Fitting an antibody Fv to a type III secretion system chaperone

This site on a type III secretion system chaperone from Gammaproteobacteria mixes two kinds of chemistry. Acidic side chains and polar loop backbone, which are costly to strip of water, lie beside leucines and isoleucines, which favor burial. A binder has to accommodate both. All structures and binding effects described here are inferred by computation rather than observed in experiments.

Target sequence: MLNIIYRLYDALGLEIDGDEPALVIDNELTVYFKESDDCLEMCCPVGPLPTDVSRLYKALQLNYCGPVVLATDAENTVLLALLRFADSCLASELESGLQQLIATTRHLRKTIIES

Starting Fv: VH: EVQLVESGGGLVQPGGSLRLSCAASGFNLKYQTMNWVRQAPGKGLEWVGEILYPSKGFTTHYAESVKGRFTISRDDSKNSLYLQMNSLKTEDTAVYYCARLRRNLKDIGQHYVYFDPWGQGTTVTVSS VL: DIVMTQTPLSLSVTPGQPASISCKSSQSLVDSNGSTYLNWVLQKPGQSPQRLIYEVSRLASGVPDRFSGSGSGTDFTLKISRVEAEDVGVYYCMQLLGLITFGQGTKLEIK

Modelled complex:
């Protein structure tokens, strides 16, 4: 938990609350963190998983084109946006990746969830 | 449940010293920027100083009116903040508050910043 | 240091009537990222200060929507659309861009 997430919070100019980290953006989006031995995963719930094939294909096509990975939860109920980083990444890469994750999530909410 | 409680205020003569404490509960002081603010009788609020958190090296900053005389410190194992006041003057007479600085993201590179909570205050009287 | 100037310093308002408080800073409170570091704090009689408004116009949790904040750059305004008895106290603007400074305070009373 500590080294990668600490570097991200420091780069963002935030104090660490000391509990399991979840980052709320503008009271709108929540980014969850999962740390393993050699990577950090950022996960942002996008919304309910679409059930129609057309929207699922659009989500798969975004995986082909961009660094943000679209996935579902274990019960196939929620569309998730994910990014993963090596433990050695720079604070600027963490910050840039978070920005990409937020932007992708907002785009998907407008184009896939709300349509 | 999130609370700050100051203590250590009292009557002291000019030129004397006094140490104030601020005990935190309901949150971990360890990662928080903390502030002291004072209010002279019948007067407005005046910022006294701040102490930053570990990744900032516990850097301190002070109002010009107290610089060189006051020292802010913290003991994270006791979840407590301190204000050491030396060479006290009559104009230091005030209620002293501690306050926690909060930062939340509005967007990348943009923050909401405010004090929450404020303590209840402790009174320091500097008089001959 | 950034000087914060409030007007008026005292305000007596009939219940149910609006109130308006001005705060001016000696320099812009906007940082390079577009954030504006202007807050309003309320101190009710016999109490410690409490946050009221942050980032010019955002209401703190539990603050009724009859309160509003506006302004930009160096000129800021706090408004109460209908003053109630519980609104009595001293209102301070404060800046957090540089070393923190407060306005002189505006005492709100019911007449």
């Amino acid at each position: 938990m500590l080294n990668i997430i600490y570097r991200l919070y420091d780069a963002l100019g935030l104090e660490i609350d000391g509990d399991e980290p979840a980052l709320v953006i503008d009271n709108e989006l929540t980014v969850y963190f999962k740390e393993s031995d050699d990577c950090l995963e950022m996960c942002c719930p996008v919304g309910p998983l679409p059930t129609d094939v057309s929207r699922l294909y659009k989500a798969l096509q975004l995986n082909y084109c961009g660094p943000v990975v679209l996935a579902t939860d274990a019960e196939n109920t929620v569309l998730l946006a994910l990014l993963r980083f090596a433990d050695s990444c720079l604070a600027s890469e963490l910050e840039s990746g978070l920005q990409q994750l937020i932007a992708t999530t907002r785009h998907l909410r407008k184009t896939i969830i709300e349509s | 449940e999130v609370q700050l409680v100051e203590s250590g205020g009292g009557l002291v003569q000019p030129g004397g010293s006094l140490r104030l404490s601020c005990a935190a509960s309901g949150f971990n002081l360890k990662y928080q920027t903390m502030n002291w603010v004072r209010q002279a009788p019948g007067k407005g609020l005046e910022w006294v100083g701040e102490i930053l958190y570990p990744s900032k090296g516990f850097t301190t900053h002070y109002a010009e009116s107290v610089k060189g005389r006051f020292t802010i410190s913290r003991d994270d194992s006791k979840n407590s903040l301190y204000l050491q006041m030396n060479s006290l003057k009559t104009e230091d007479t005030a209620v002293y508050y501690c306050a926690r600085l909060r930062r939340n993201l509005k967007d990348i590179g943009q923050h909401y910043v405010y004090f929450d909570p404020w303590g209840q205050g402790t009174t320091v009287t500097v008089s001959s | 240091d950034i000087v914060m100037t409030q007007t008026p310093l005292s305000l007596s308002v009939t219940p149910g009537q609006p109130a308006s408080i001005s705060c001016k800073s000696s320099q812009s409170l906007v940082d390079s990222n577009g954030s504006t570091y202007l807050n309003w704090v309320l101190q009710k009689p016999g109490q410690s200060p409490q946050r009221l408004i942050y980032e010019v116009s955002r209401l703190a949790s539990g603050v009724p929507d009859r309160f509003s904040g506006s302004g930009s750059g160096t000129d800021f305004t706090l408004k109460i659309s209908r003053v109630e008895a519980e609104d009595v106290g001293v209102y301070y603007c404060m800046q957090l861009l540089g070393l923190i400074t407060f306005g002189q305070g505006t005492k709100l009373e019911i007449k």

Binder residues are labelled VH or VL, and unlabelled residues belong to the target. Numbering is sequential along each chain and follows no antibody scheme. Each variant is made from, and compared with, the best design so far, called the parent.

Relative to the starting design, VH Y53R+D107E is predicted to strengthen the association. In CDR-H2, the tyrosine only rests against E15, whereas arginine forms salt bridges with D10 and E15, plausibly a better match for this acidic stretch. In CDR-H3, VH E107 keeps the salt bridge to R106 but comes near the like-charged D26. VH K56 gives up its bridge to D10. Both mutations carry forward.

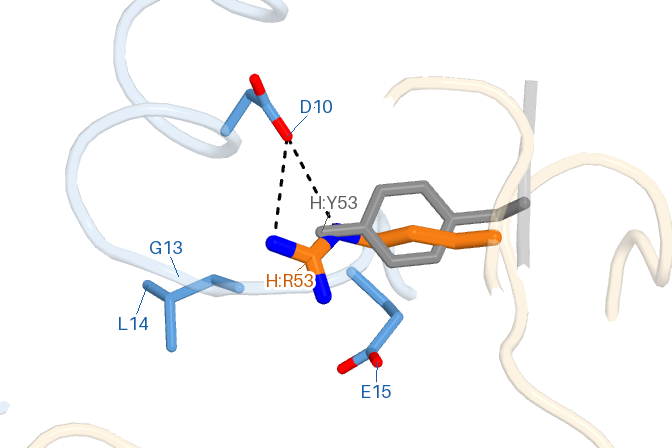
VH Y53R with D10, G13, L14 and E15, showing the old side chain in gray, the new in orange and target residues in blue. Throughout, dashed lines are the polar contacts of just the one model drawn; the discussion ignores those that don't recur across predictions.

After VH K106N + VL Y54L, the binder is expected to show a large loss in affinity. The CDR-H3 lysine only grazes I25, D26 and R106, while the framework tyrosine makes a hydrogen bond to N27 that a leucine side chain cannot. The variant cannot be placed reliably on the target, so the cause is uncertain. The parent stays.

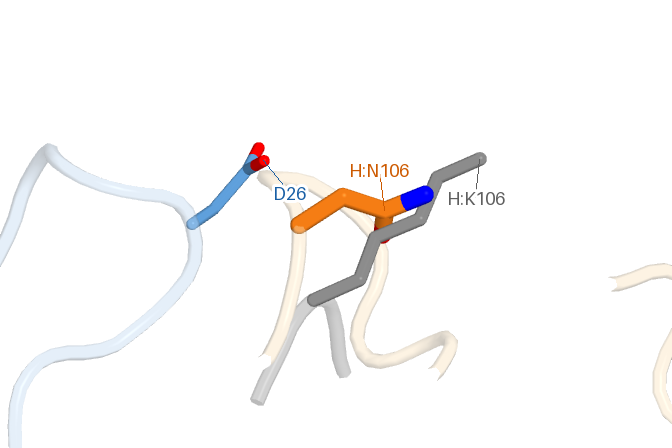
VH K106N near D26, overlaid on the parent's pose.

The short version for VH R103H+N104Q: better predicted binding. In CDR-H3, the arginine simply lies against E15, while histidine adds hydrogen bonds to it through both backbone and side chain. The asparagine hardly reaches L14, while the longer glutamine hydrogen bonds to N27. These polar links probably outweigh the packing lost between VH R53 and E15 and between VH L105 and I25. This variant becomes the parent.

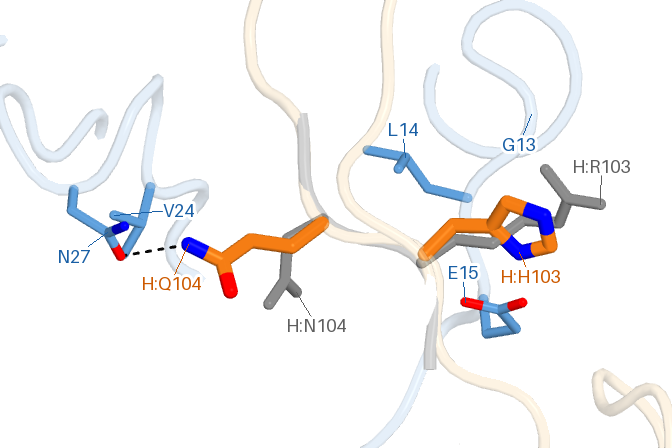
VH R103H+N104Q with G13, L14, E15, V24 and N27.

In this binder, VH S55M+I108N sharply reduces predicted binding. The parent's VH I108, in CDR-H3, nestles among L12, E95, L98, Q99 and I102, and VH S55, in CDR-H2, hydrogen bonds to D10. No dependable complex emerges. Burying a polar amide among aliphatic side chains is probably costly, though methionine also removes the serine hydroxyl. Neither is kept.

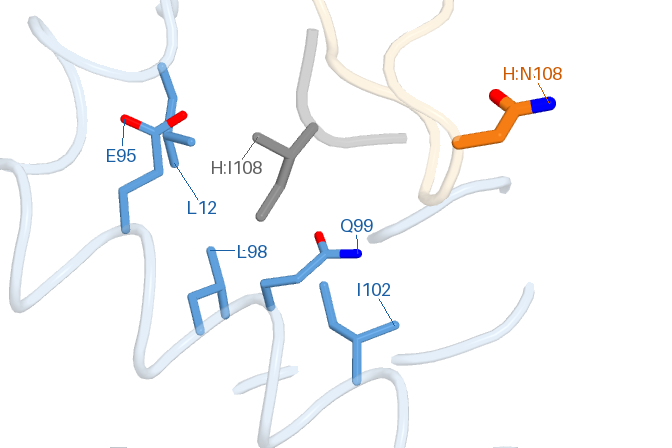
VH I108N on the parent's pose, with L12, E95, L98, Q99 and I102.

Relative to the parent, VH H103R+Q104T weakens the modelled association. The restored arginine only skims G13, L14 and E15, and the short threonine no longer reaches N27. Losing the hydrogen bonds at both positions is the likely cause, and the parent is retained.

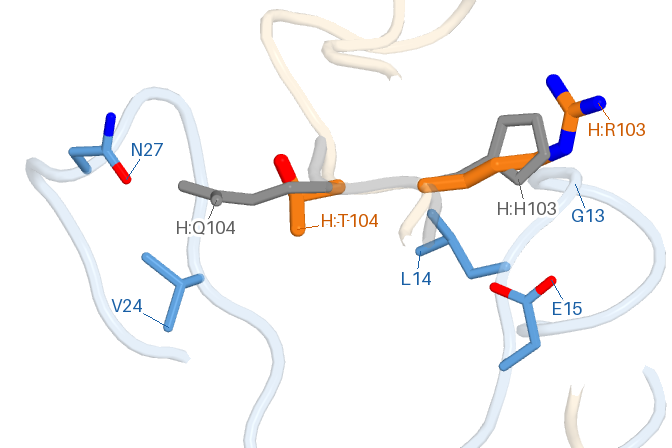
VH H103R+Q104T with G13, L14, E15, V24 and N27.

After VH S55K+I108W, computed affinity falls far below the parent's. With no trustworthy placement, the explanation is tentative: tryptophan is hydrophobic but may be too bulky for the isoleucine's niche between the target's helices. Lysine complements D10 in charge, yet may be too long to replace the serine. Both are dropped.

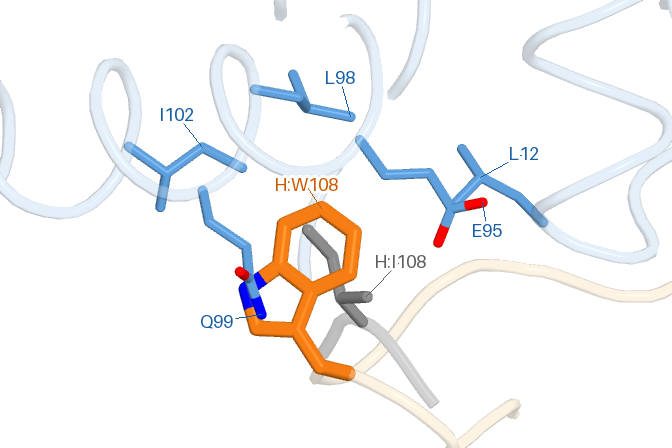
VH I108W with L12, E95, L98, Q99 and I102.

The short version for VH L101D+I108N: much worse predicted binding. The new contacts are unresolved. Asparagine again takes away the isoleucine's nonpolar surface, and aspartate may put a repelling charge near E15, which the CDR-H3 leucine only brushes. The parent stands.

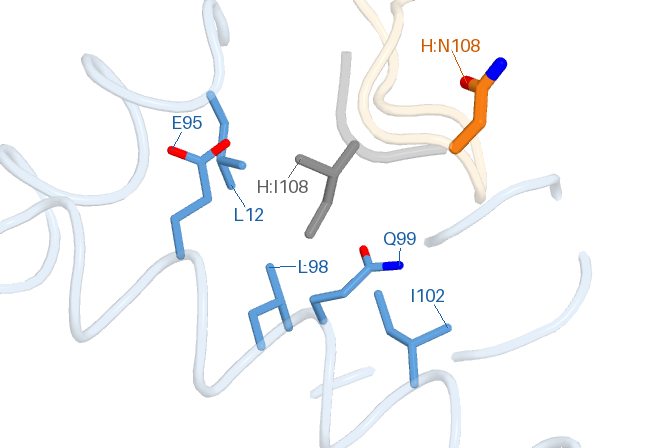
VH I108N superimposed on the parent's pose, beside L12, E95, L98, Q99 and I102.

In this binder, VH Y31I+H111F is predicted to reduce binding. In CDR-H1, isoleucine touches E15 and D17 in place of the tyrosine's I16. In CDR-H3, phenylalanine lies against G13 and L14 but cannot reproduce histidine's hydrogen bond to the L12 backbone. VH R53 also loses its bridge to D10, and new hydrogen bonds from CDR-H2 apparently fail to compensate. The variant is set aside.

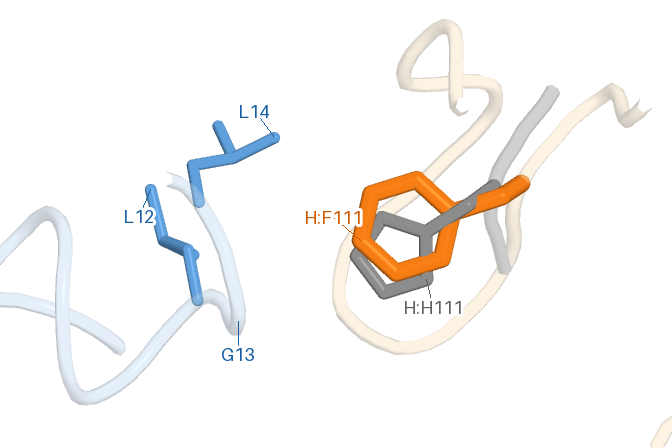
VH H111F with L12, G13 and L14.

Relative to the parent, VH I108N + VL Y54L greatly weakens the predicted association. The mutations remove both the side chain that fills the hydrophobic patch and the hydroxyl that bonds to N27. No clear binding geometry results, and their shares of the loss cannot be separated. The parent is unchanged.

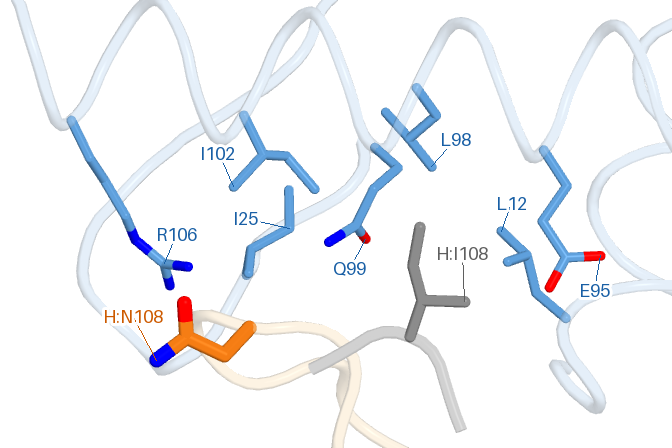
VH I108N on the parent's pose, with L12, I25, E95, L98, Q99, I102 and R106.

After VH F27S+Y112S, the binder is expected to lose affinity. The CDR-H1 position stays at the margin of D17 with either residue. In CDR-H3, tyrosine hydrogen bonds to D26, whereas serine makes no lasting contact, suggesting that the hydroxyl needs the ring's reach. Neither mutation carries forward.

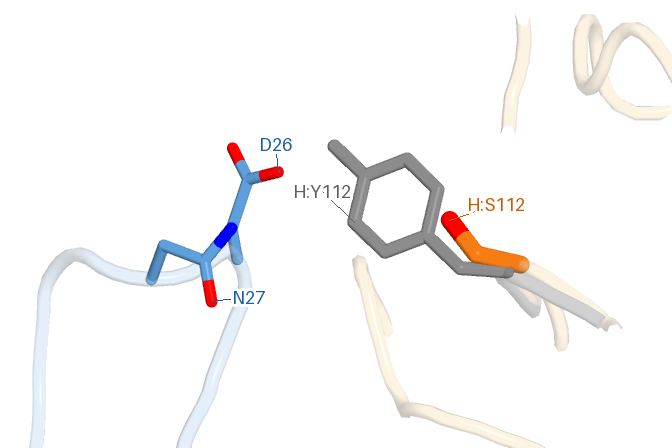
VH Y112S with D26 and N27.

The short version for VH H103R+I108V: worse predicted binding. Valine still touches L12, L98 and Q99 but, one carbon smaller, misses E95 and I102. Arginine exchanges histidine's bonds to E15 for one to the G13 backbone. Either change could explain the loss, even though VH T33 picks up hydrogen bonds to E15. The parent stays.

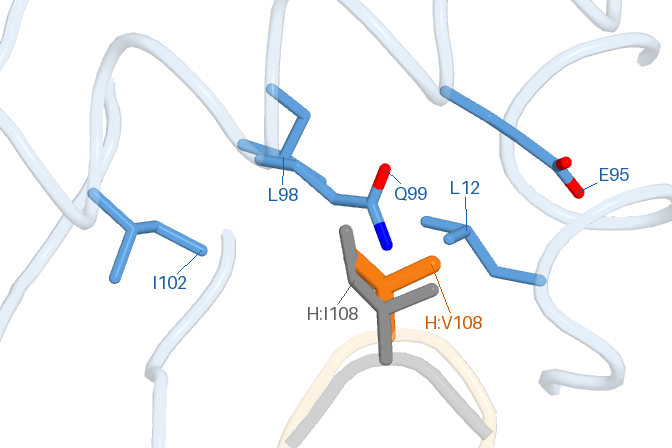
VH I108V with L12, E95, L98, Q99 and I102.

In this binder, VH H103Y+E107L severely reduces modelled binding. Leucine cannot form glutamate's salt bridge with R106, and the larger tyrosine may not fit histidine's place against E15. Both explanations rest on the parent's contacts, since the variant's position is uncertain. It is discarded.

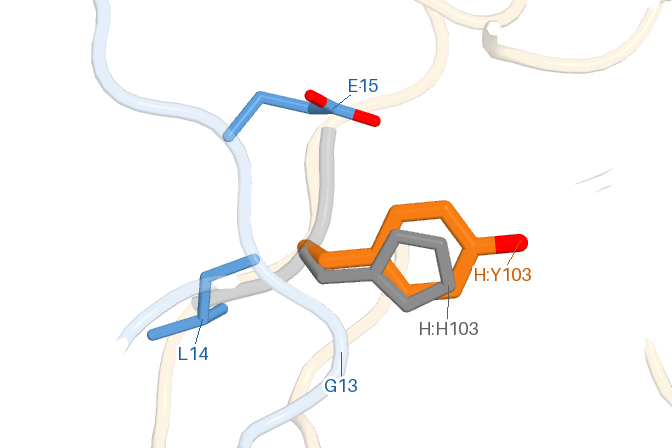
VH H103Y with G13, L14 and E15.

Relative to the parent, VH Y31V+L101M is computed to weaken the association. Valine touches E15 instead of I16, and methionine finds no steady partner. VH R53 and VH S55 both lose their links to D10. Both aliphatic replacements for VH Y31 thus accompany a looser hold on D10, hinting that the ring helps seat the neighboring loop. The parent is retained.

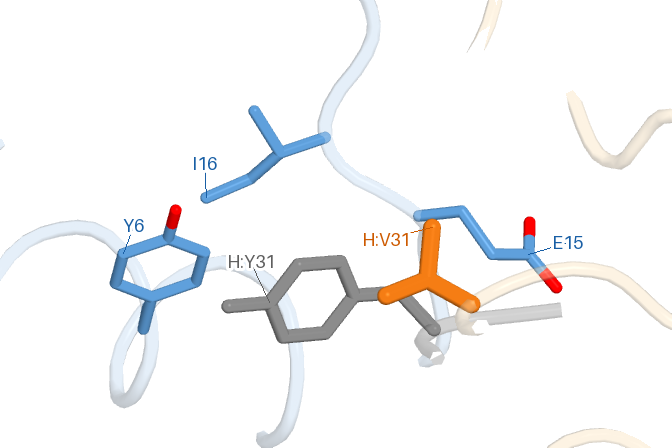
VH Y31V with Y6, E15 and I16.

After VH Q32N + VL R58V, the binder is expected to gain affinity. In CDR-H1, asparagine still lies against E15 but loses glutamine's hydrogen bond to the I16 backbone. In CDR-L2, valine gives up the salt bridge to D26 and only brushes N27. These losses do not explain the gain, which may be indirect: VH R102 adds a salt bridge to E15, VH R53 bonds to the L14 backbone, and VH L105 regains I25. Both mutations join the parent.

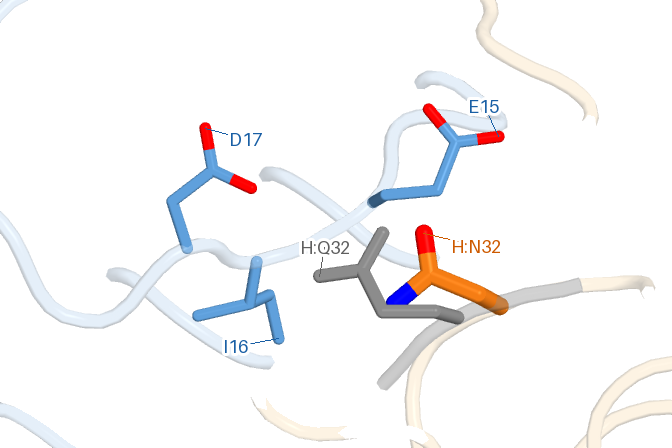
VH Q32N with E15, I16 and D17.

The short version for VH R102L+I108N: far worse predicted binding. CDR-H3 loses the charge that pairs with E15 and D17 along with the isoleucine on the hydrophobic patch. Either could be damaging, but there is no credible complex to inspect. Neither is kept.

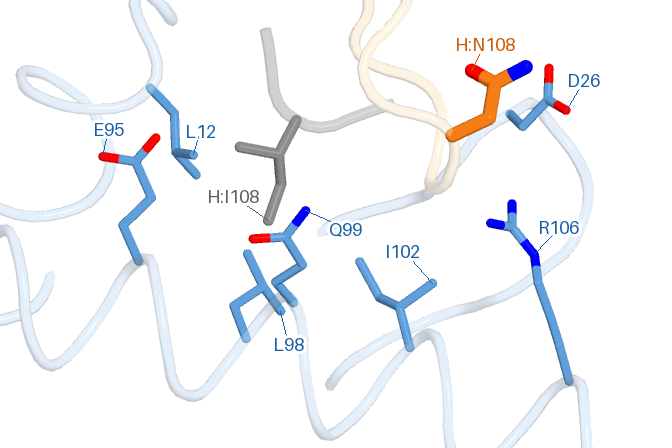
VH I108N overlaid on the parent's pose, with L12, D26, E95, L98, Q99, I102 and R106.

The best design overall is VH Q32N+Y53R+R103H+N104Q+D107E + VL R58V. It is predicted to bind far better than the starting Fv, with moderate confidence in the modelled interface.

Final Fv: VH: EVQLVESGGGLVQPGGSLRLSCAASGFNLKYNTMNWVRQAPGKGLEWVGEILRPSKGFTTHYAESVKGRFTISRDDSKNSLYLQMNSLKTEDTAVYYCARLRHQLKEIGQHYVYFDPWGQGTTVTVSS VL: DIVMTQTPLSLSVTPGQPASISCKSSQSLVDSNGSTYLNWVLQKPGQSPQRLIYEVSVLASGVPDRFSGSGSGTDFTLKISRVEAEDVGVYYCMQLLGLITFGQGTKLEIK

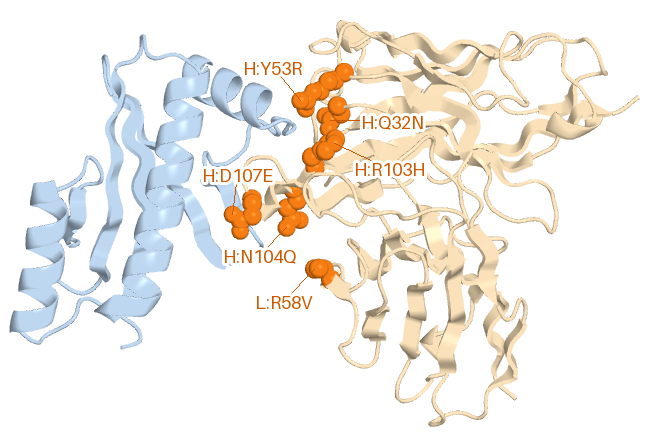
The final complex, with the target pale blue, the binder pale orange and side chains that differ from the start as orange spheres.

The predictions favor an interface led by CDR-H3, although every variant pairs two mutations, so preferences at single positions remain inferences. The hydrophobic surfaces suit medium-sized aliphatic side chains: VH I108 against L12, L98 and I102, and VH L105 against L14, L23 and I25. The acidic D10, E15 and D17 suit arginines at VH 53 and VH 102, while R106 pairs with an acid at VH 107. Around these, the favored design rests VH Y31 on I16 and makes hydrogen bonds from VH H103 to E15, VH S55 to D10, VH H111 to the L12 backbone, VH Y112 to D26, and both VH Q104 and VL Y54 to N27.

The predictions argue against a polar, much bulkier or smaller residue at VH 108, and against replacing those hydrogen-bonding side chains with ones that are nonpolar or too short to reach. Not every polar contact needs preserving, however: the shorter VH N32 and VL V58 are favored together even though each gives one up.